# Side-chain swaps in a minibinder against a DUF4399 domain-containing protein

A histidine sat on a strand in the middle of the binding site, flanked by loops rich in alanine and glycine. It belonged to the target, a DUF4399 domain-containing protein from Flavobacteriia, which was paired with an 86-residue minibinder. All structures and binding outcomes were computed, and none was tested by experiment.

Target sequence: MKISNLLLASSIAVLAACNSESNTEEVETTTTETEVTQEEEAASDYLSVPEGASVHFANIENGATVSSPVHVEMAVEGMTVKPAGEMEVGTGHHHIIINKGHISKGDIVPADEMNIHYGAGQTETDLELEPGTYTLTMQFANGAHQSYGEQMSATVEIVVE

Starting binder: QNYVSPIPPELKEELEELAEEVIEEFVKEKLGDKPYFIMFFVVKINGEYLAFFEVYKKKKSLKPLLHGQLVYDEEKKKFELVEWAQ

Predicted starting complex, target first:
């Protein structure tokens, strides 16, 4: 009974560096190499992965036989799950990649049928899969859909009956 | 290898409006005029403006119905849908 009511859900809360509010100075990006280096280092910070951080399938072992819908529980250690859209060091969200491996660090997770985005910060989902053998790769990524790379990925093979 | 840059707030708001128009039209075409929860955002990557969206039946739904990616065409001042899936 609701009309399309969330057309402006683009307003994911900004925990971004408030430094952007001092504002006009950013435009200065000022041509010094130091400032360019600092911006690049800040961008690299949004790709930093803490030592010992990881992800794993909490409810599925490699080689499991399951039925559809396949229930998946996505666990993360050492980082925090947040919705996509805003950049915050140490945070991200999950993706499930079907029949392909991890996405290289810094690469954008594709928006196709093989790469399912859980950008609302989901830690569980149900997958509708036809009977067959699949690999499922869990990939953690930052607010811009940049992959955290292999350390923040996990792959299981499943048989759907 | 991909570089994410900040977007000035006024420009970000304008780009969000432009992306929303294209996303809403596409979602209506694919899924109809039903109430859906649409989540989207705009980012600047390697000097290009991109938008990503996900569509859910309800705000608390675990399963996305539809997702996609748009790229901003600066000459046309319009977002164009470049990738999507159900």

Each candidate was built from, and compared with, the best design so far (the incumbent). All swaps were in the binder, and target residues are labelled as such.

## 1. F37H/H67L/A85L

F37 grazed target L6. On neighbouring strands, H67 lay against target A111 and hydrogen-bonded to the target D112 backbone, while A85 met target D112 and E113.

Introduced into the starting design, these swaps produced a large predicted loss in binding. No reliable complex emerged. Leucine cannot replace the histidine's hydrogen bond and may have suited this acidic loop poorly.

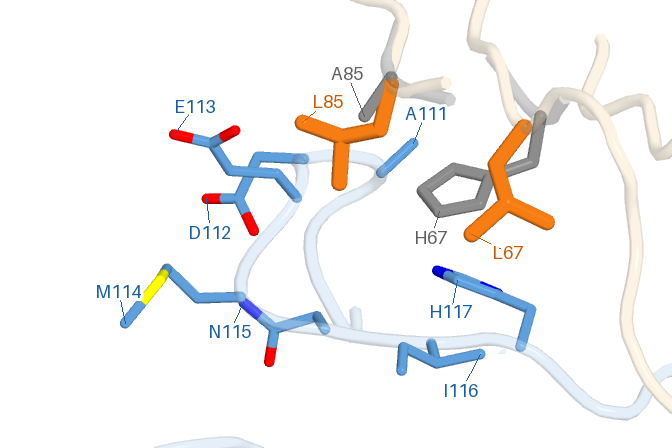
H67L/A85L laid onto the earlier pose beside target A111 through H117, with old side chains gray, new ones orange and target residues blue. Dashes in these pictures mark polar contacts in a single prediction; a bond that most other predictions lack is treated as absent in the text.

## 2. Q1V/E20S/M39L/F41H

Q1 had no lasting contact, and helical E20 touched target L7. On the first strand, M39 covered target A84, G119 and A120, and F41 covered target A84, G85 and H145.

With these swaps, the target was predicted to be held more weakly. The pose shifted, and H41 added a hydrogen bond to target H145, but S20 lost contact and L39 retained only target A120. Reduced packing may have contributed.

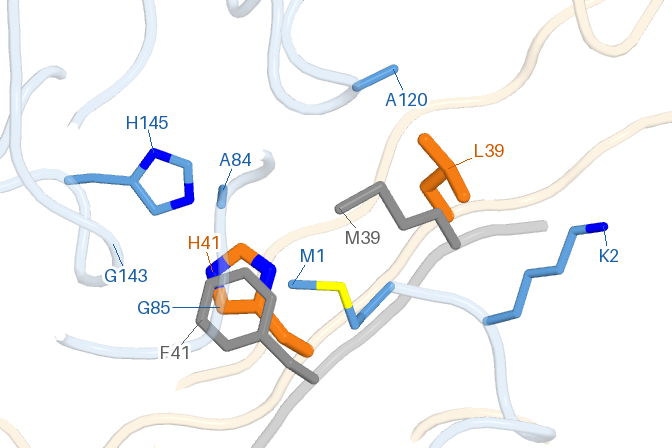
F41H/M39L near target A84, G85, A120 and H145.

## 3. E16K/E20D/E54P

E16 made no consistent contact, and E20 touched target L7. E54, on the second strand, rested on target H117 and hydrogen-bonded to the target G119 backbone.

The combination was a large predicted loss for binding, leaving no dependable pose. Proline cannot make that side-chain hydrogen bond and tends to disrupt strands, making it a plausible cause.

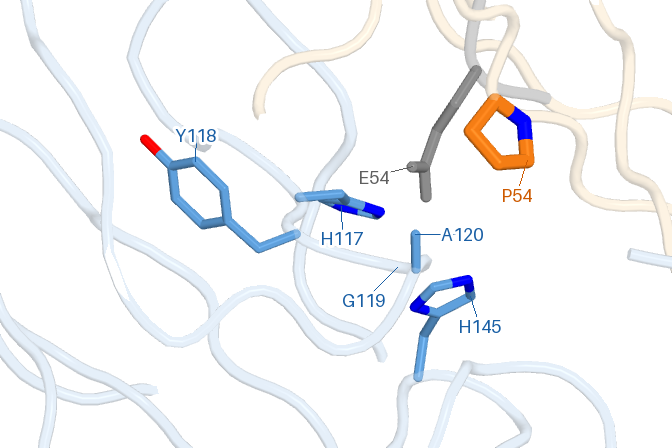
E54P beside target H117, Y118 and G119.

## 4. N2L/Y3W/E54I/E83R

In the N-terminal loop, N2 hydrogen-bonded to target G106 and Q146, and Y3 touched target A43. E54 engaged target H117 and G119. E83 bonded to the target A111 backbone, close to the like-charged target D112.

For this variant, the modelled interface bound far worse, and the binder could not be placed with confidence. Any charge relief from R83 may have been outweighed by removing the hydrogen-bonding side chains of N2, E54 and E83.

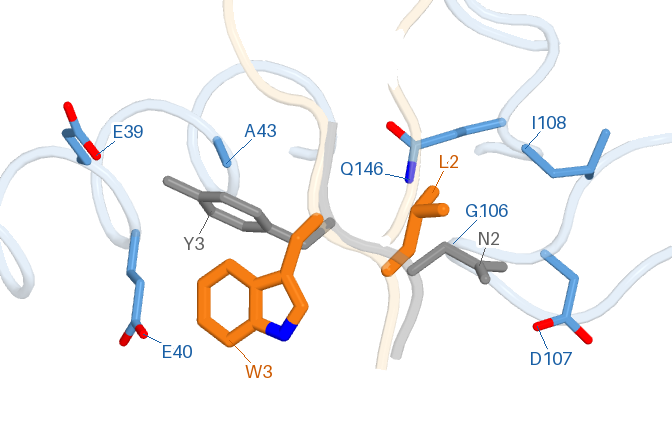
N2L/Y3W laid onto the earlier pose near target A43, G106 and Q146.

## 5. H67N/W84Y/A85G

H67 contacted target A111 and D112. On the fourth strand, W84 brushed target A111, and A85 lay against target D112 and E113.

Introduced into the incumbent, the swaps produced a predicted gain in binding, and this candidate became the new incumbent. In a shifted pose, N67 hydrogen-bonded to the backbones of target A111 and H117, and binder G85 formed a main-chain hydrogen bond with target A111. Y84 made only light contact. Smaller residues probably let the sheet approach the target's exposed backbone, although no swap was tested alone.

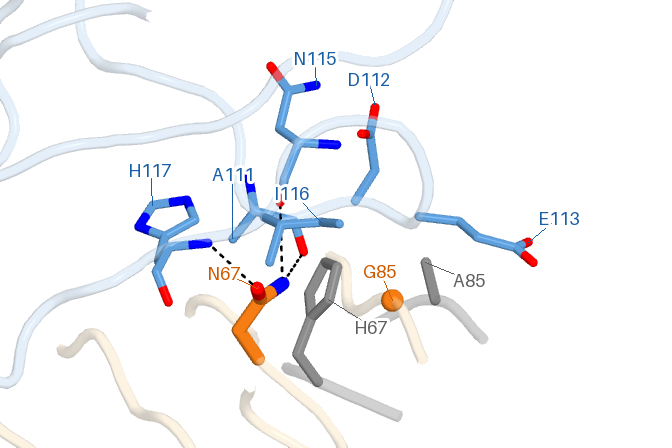
H67N/A85G beside target A111, D112 and H117.

## 6. V4N/Y84W/G85A

Loop residue V4 touched target M87. The other swaps restored the starting residues where Y84 skimmed target A111 through E113 and binder G85 bonded to target A111.

With these swaps adopted, the target was expected to be held more weakly. N4 still touched target M87, and W84 took over the main-chain bond. However, the pose moved, separating N67 from the target A111 backbone and P64 from target I116 and Y118. This was consistent with a preference for glycine at binder position 85, without isolating it.

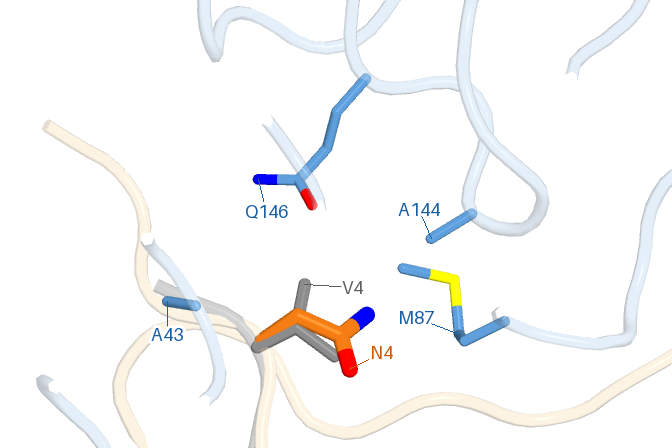
V4N near target M87, A144 and Q146, with the old binder laid onto the new pose.

## 7. P6Y/V43T/Y84G/G85A

Loop residue P6 had no stable contact, and V43 on the first strand grazed target A144. Y84 and binder G85 faced the target A111 loop.

This set was a large predicted loss for binding. The new residues made only glancing contacts, and the shifted pose lost the hydrogen bonds from positions 67, 83 and 85 to target A111. Detachment from that loop probably explained much of the decline.

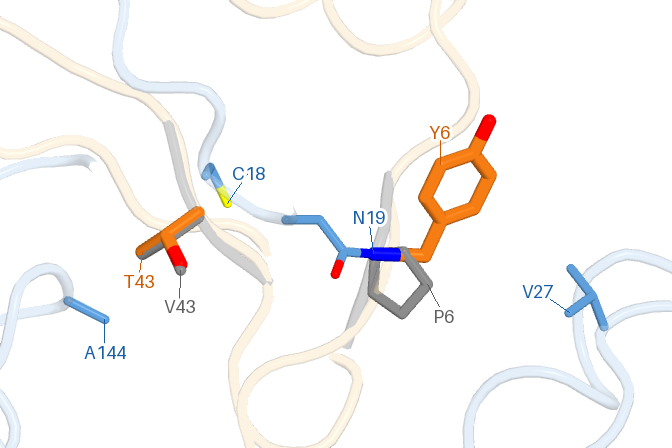
P6Y/V43T with target C18, N19, V27 and A144, the old binder laid onto the new pose.

## 8. M39D/P64V/N67Y

M39 rested on target M1, G119 and A120, and loop residue P64 on target I116 and Y118. N67 bridged target A111 and H117.

For this variant, the interface was predicted to bind far worse, with no credible pose. Aspartate put a charge against a nonpolar patch, and tyrosine may have been too large for the asparagine's role.

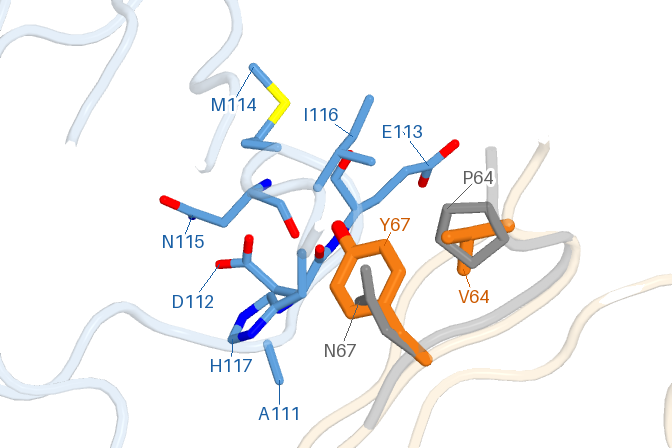
N67Y/P64V laid onto the earlier pose near target A111, I116 and H117.

## 9. E20R/D33Y/L62T/G85H

E20 hydrogen-bonded to target S4, and loop residue D33 brushed target A9. L62, also in a loop, lay along target E124 and T125, while binder G85 bonded to target A111.

Introduced together, the swaps produced a large predicted loss in binding, and no trustworthy complex formed. Crowding at position 85 and reduced packing at position 62 were both possible reasons.

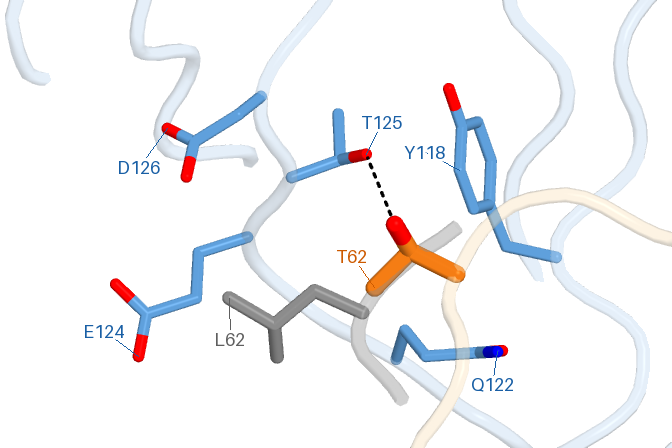
L62T near target Y118, E124 and T125.

## 10. E24K/P35D/F37W/Y56S

Helical E24 hydrogen-bonded to target S4, loop residue P35 touched target L7, and F37 touched target N5. Y56, on the second strand, hydrogen-bonded to target Q122.

With these swaps, the target was predicted to be held more tightly, and the candidate replaced the incumbent. The pose shifted: K24 met target L6, D35 stayed on target L7, and W37 spanned target I3 and A120. S56 lost contact, but K60 reached target A120 and Q122, and L62 gained a main-chain bond to target D126. The broad tryptophan ring and closer loop contact may both have helped.

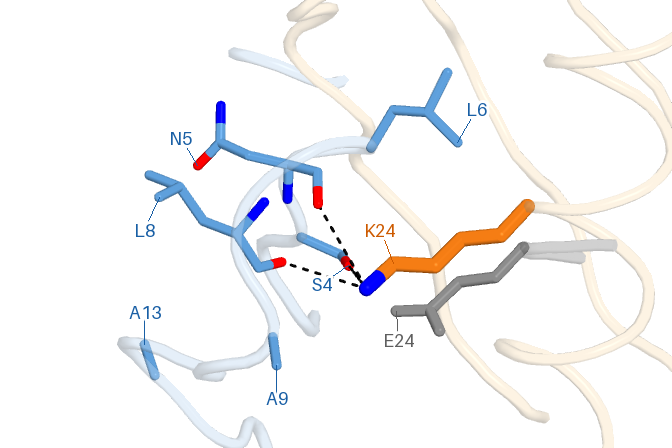
E24K near target S4, N5 and L6.

## 11. K34G/F41H/S56Y

Loop residue K34 grazed target L6 and L7, F41 covered target A84, G85, A144 and H145, and S56 had no steady partner.

The combination was predicted to be roughly binding-neutral and was not kept. G34 lost contact, H41 hydrogen-bonded to target G143 and H145, and Y56 regained target Q122. The recently gained K60 and L62 contacts disappeared, which may have offset the new bonds.

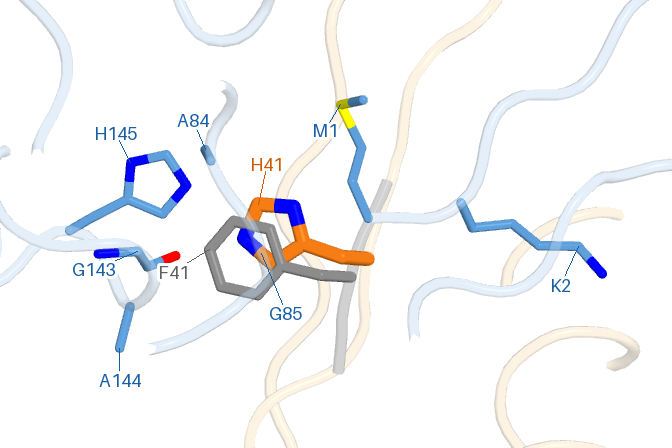
F41H near target A84, G143 and H145.

## 12. K24Y/M39L/F41H/S56Y

K24 touched target L6, and M39 spanned target M1, I3, A84, G119 and A120. F41 lay against the target H145 patch, and S56 was unengaged.

For this variant, the modelled interface bound about the same, so the incumbent stayed. In a shifted pose, Y24 reached target M1 and I3, which L39 no longer touched. H41 and Y56 repeated their hydrogen bonds, again at the expense of the K60 contacts and the bond between L62 and target D126. Gains and losses apparently balanced.

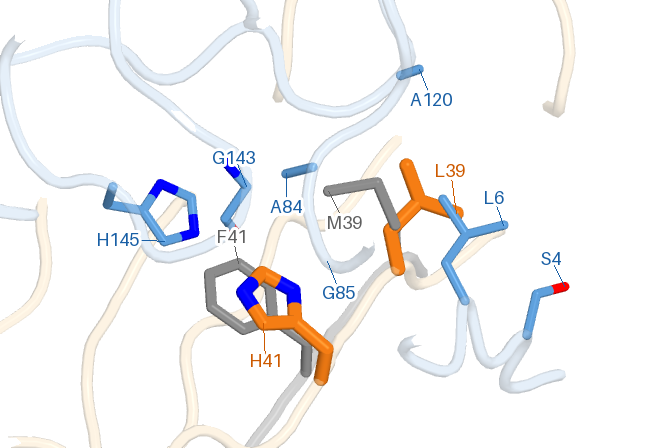
F41H/M39L near target A84, A120, G143 and H145.

## 13. K12E/D33E/Q69M

Helical K12 lay on target L15 and A16, hydrogen-bonding to the former's backbone. D33 brushed target L6 and L7, and Q69 on the third strand brushed target A111.

Introduced into the incumbent, these swaps produced almost no net change in predicted binding and were not retained. E12 lost contact, while E33 and M69 remained marginal. The K12 interaction therefore appeared dispensable.

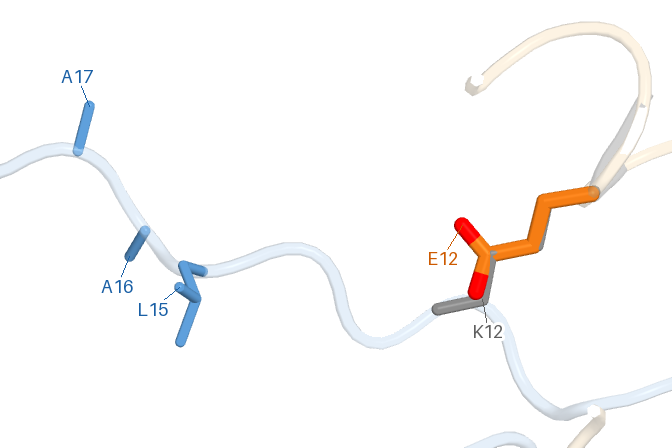
K12E near target L15, A16 and A17.

## 14. Q1L/Y36F/E54D/N67L

Q1 was unengaged, and loop residue Y36 touched target L6. E54 and N67 both rested on target H117 and hydrogen-bonded to nearby target backbone.

With these swaps adopted, the target was expected to be held far more weakly, and no reliable pose was found. Aspartate may have been too short to reach target G119, and leucine lacked the asparagine's bonding amide.

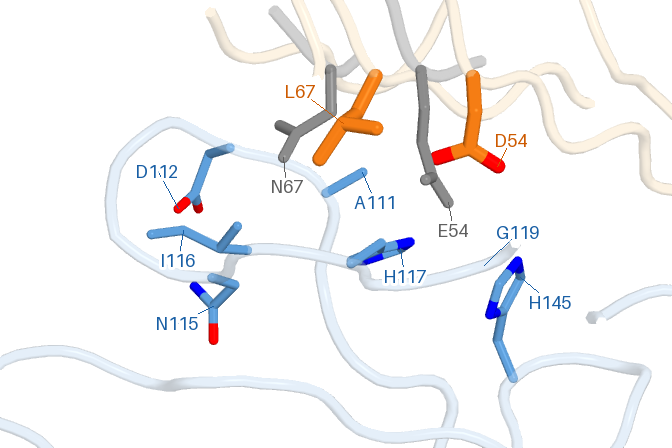
N67L/E54D near target A111, H117 and G119.

## 15. N2I/W37Q/E54L

N2 bonded to target G106 and Q146, W37 covered target I3 and A120, and E54 engaged target H117 and G119.

This set was a large predicted loss for binding and gave no dependable complex. It removed two polar anchors and a broad aromatic surface, any of which could have mattered.

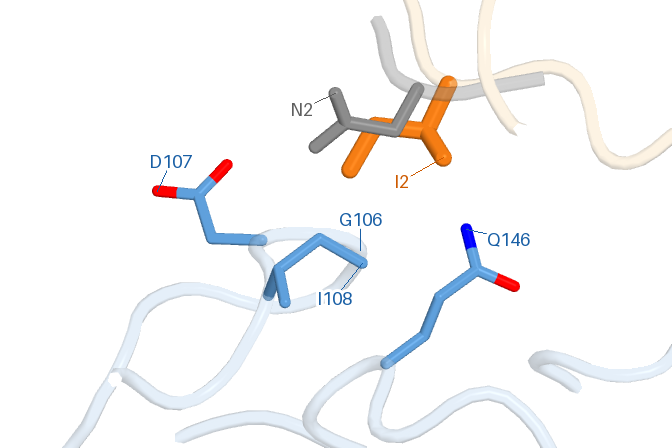
N2I laid onto the earlier pose near target G106, I108 and Q146.

## 16. K12S/N67D/Y84R

K12 contacted target L15 and A16, N67 bridged target A111 and H117, and Y84 skimmed target A111 through E113.

For this variant, the interface was predicted to bind far worse. The pose shifted, S12 grazed target S11, and R84 met target D112. D67 hydrogen-bonded to target H117 but no longer to target A111, and P64 left target I116. Aspartate lacks the amide's hydrogen-bond donor, which may have broken the bridge.

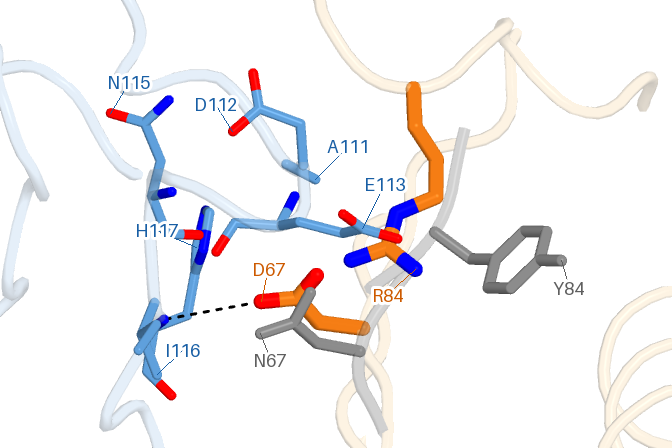
N67D/Y84R near target A111, D112 and H117.

## What the predictions favor

Candidate 10 was the best design overall, carrying H67N/W84Y/A85G and E24K/P35D/F37W/Y56S. Its modelled interface was confident, and its predicted binding was far better than that of the starting design.

Best binder: QNYVSPIPPELKEELEELAEEVIKEFVKEKLGDKDYWIMFFVVKINGEYLAFFEVSKKKKSLKPLLNGQLVYDEEKKKFELVEYGQ

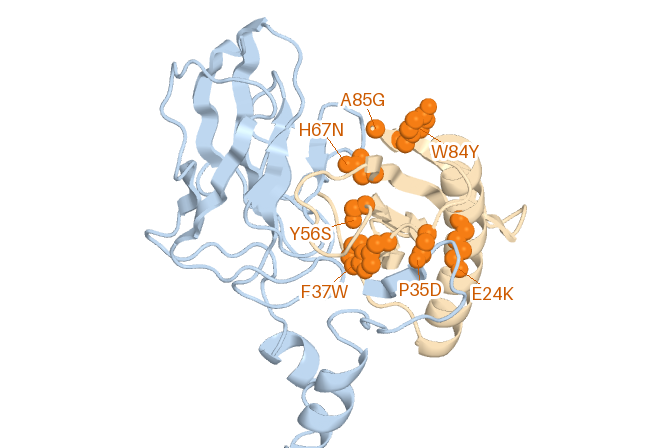
The whole final complex, with the target pale blue, the binder pale orange and side chains differing from the start as orange spheres.

Because swaps were always combined, preferences at single positions remained inferences. The predictions favored a polar core that bonded to the target's backbone: asparagine at binder position 67 for target A111 and H117, glutamate at 54 for target G119, and glycine at 85 beside target A111. N2 added an anchor at target G106 and Q146.

Around that core, the models favored nonpolar packing, with W37 and M39 on target I3 and A120, F41 and F52 on target H145, and L62 and P64 along the target strands. Binder I38 and F40 also paired through their backbones with target S4 and K2. Histidine at 41 was tolerated in the improved design, and position 12 appeared flexible.

The predictions argued against replacing E54 or N2, placing hydrophobic or acidic residues at 67, or adding a side chain at 85. Extra hydrogen bonds brought no predicted benefit when existing contacts were lost alongside them.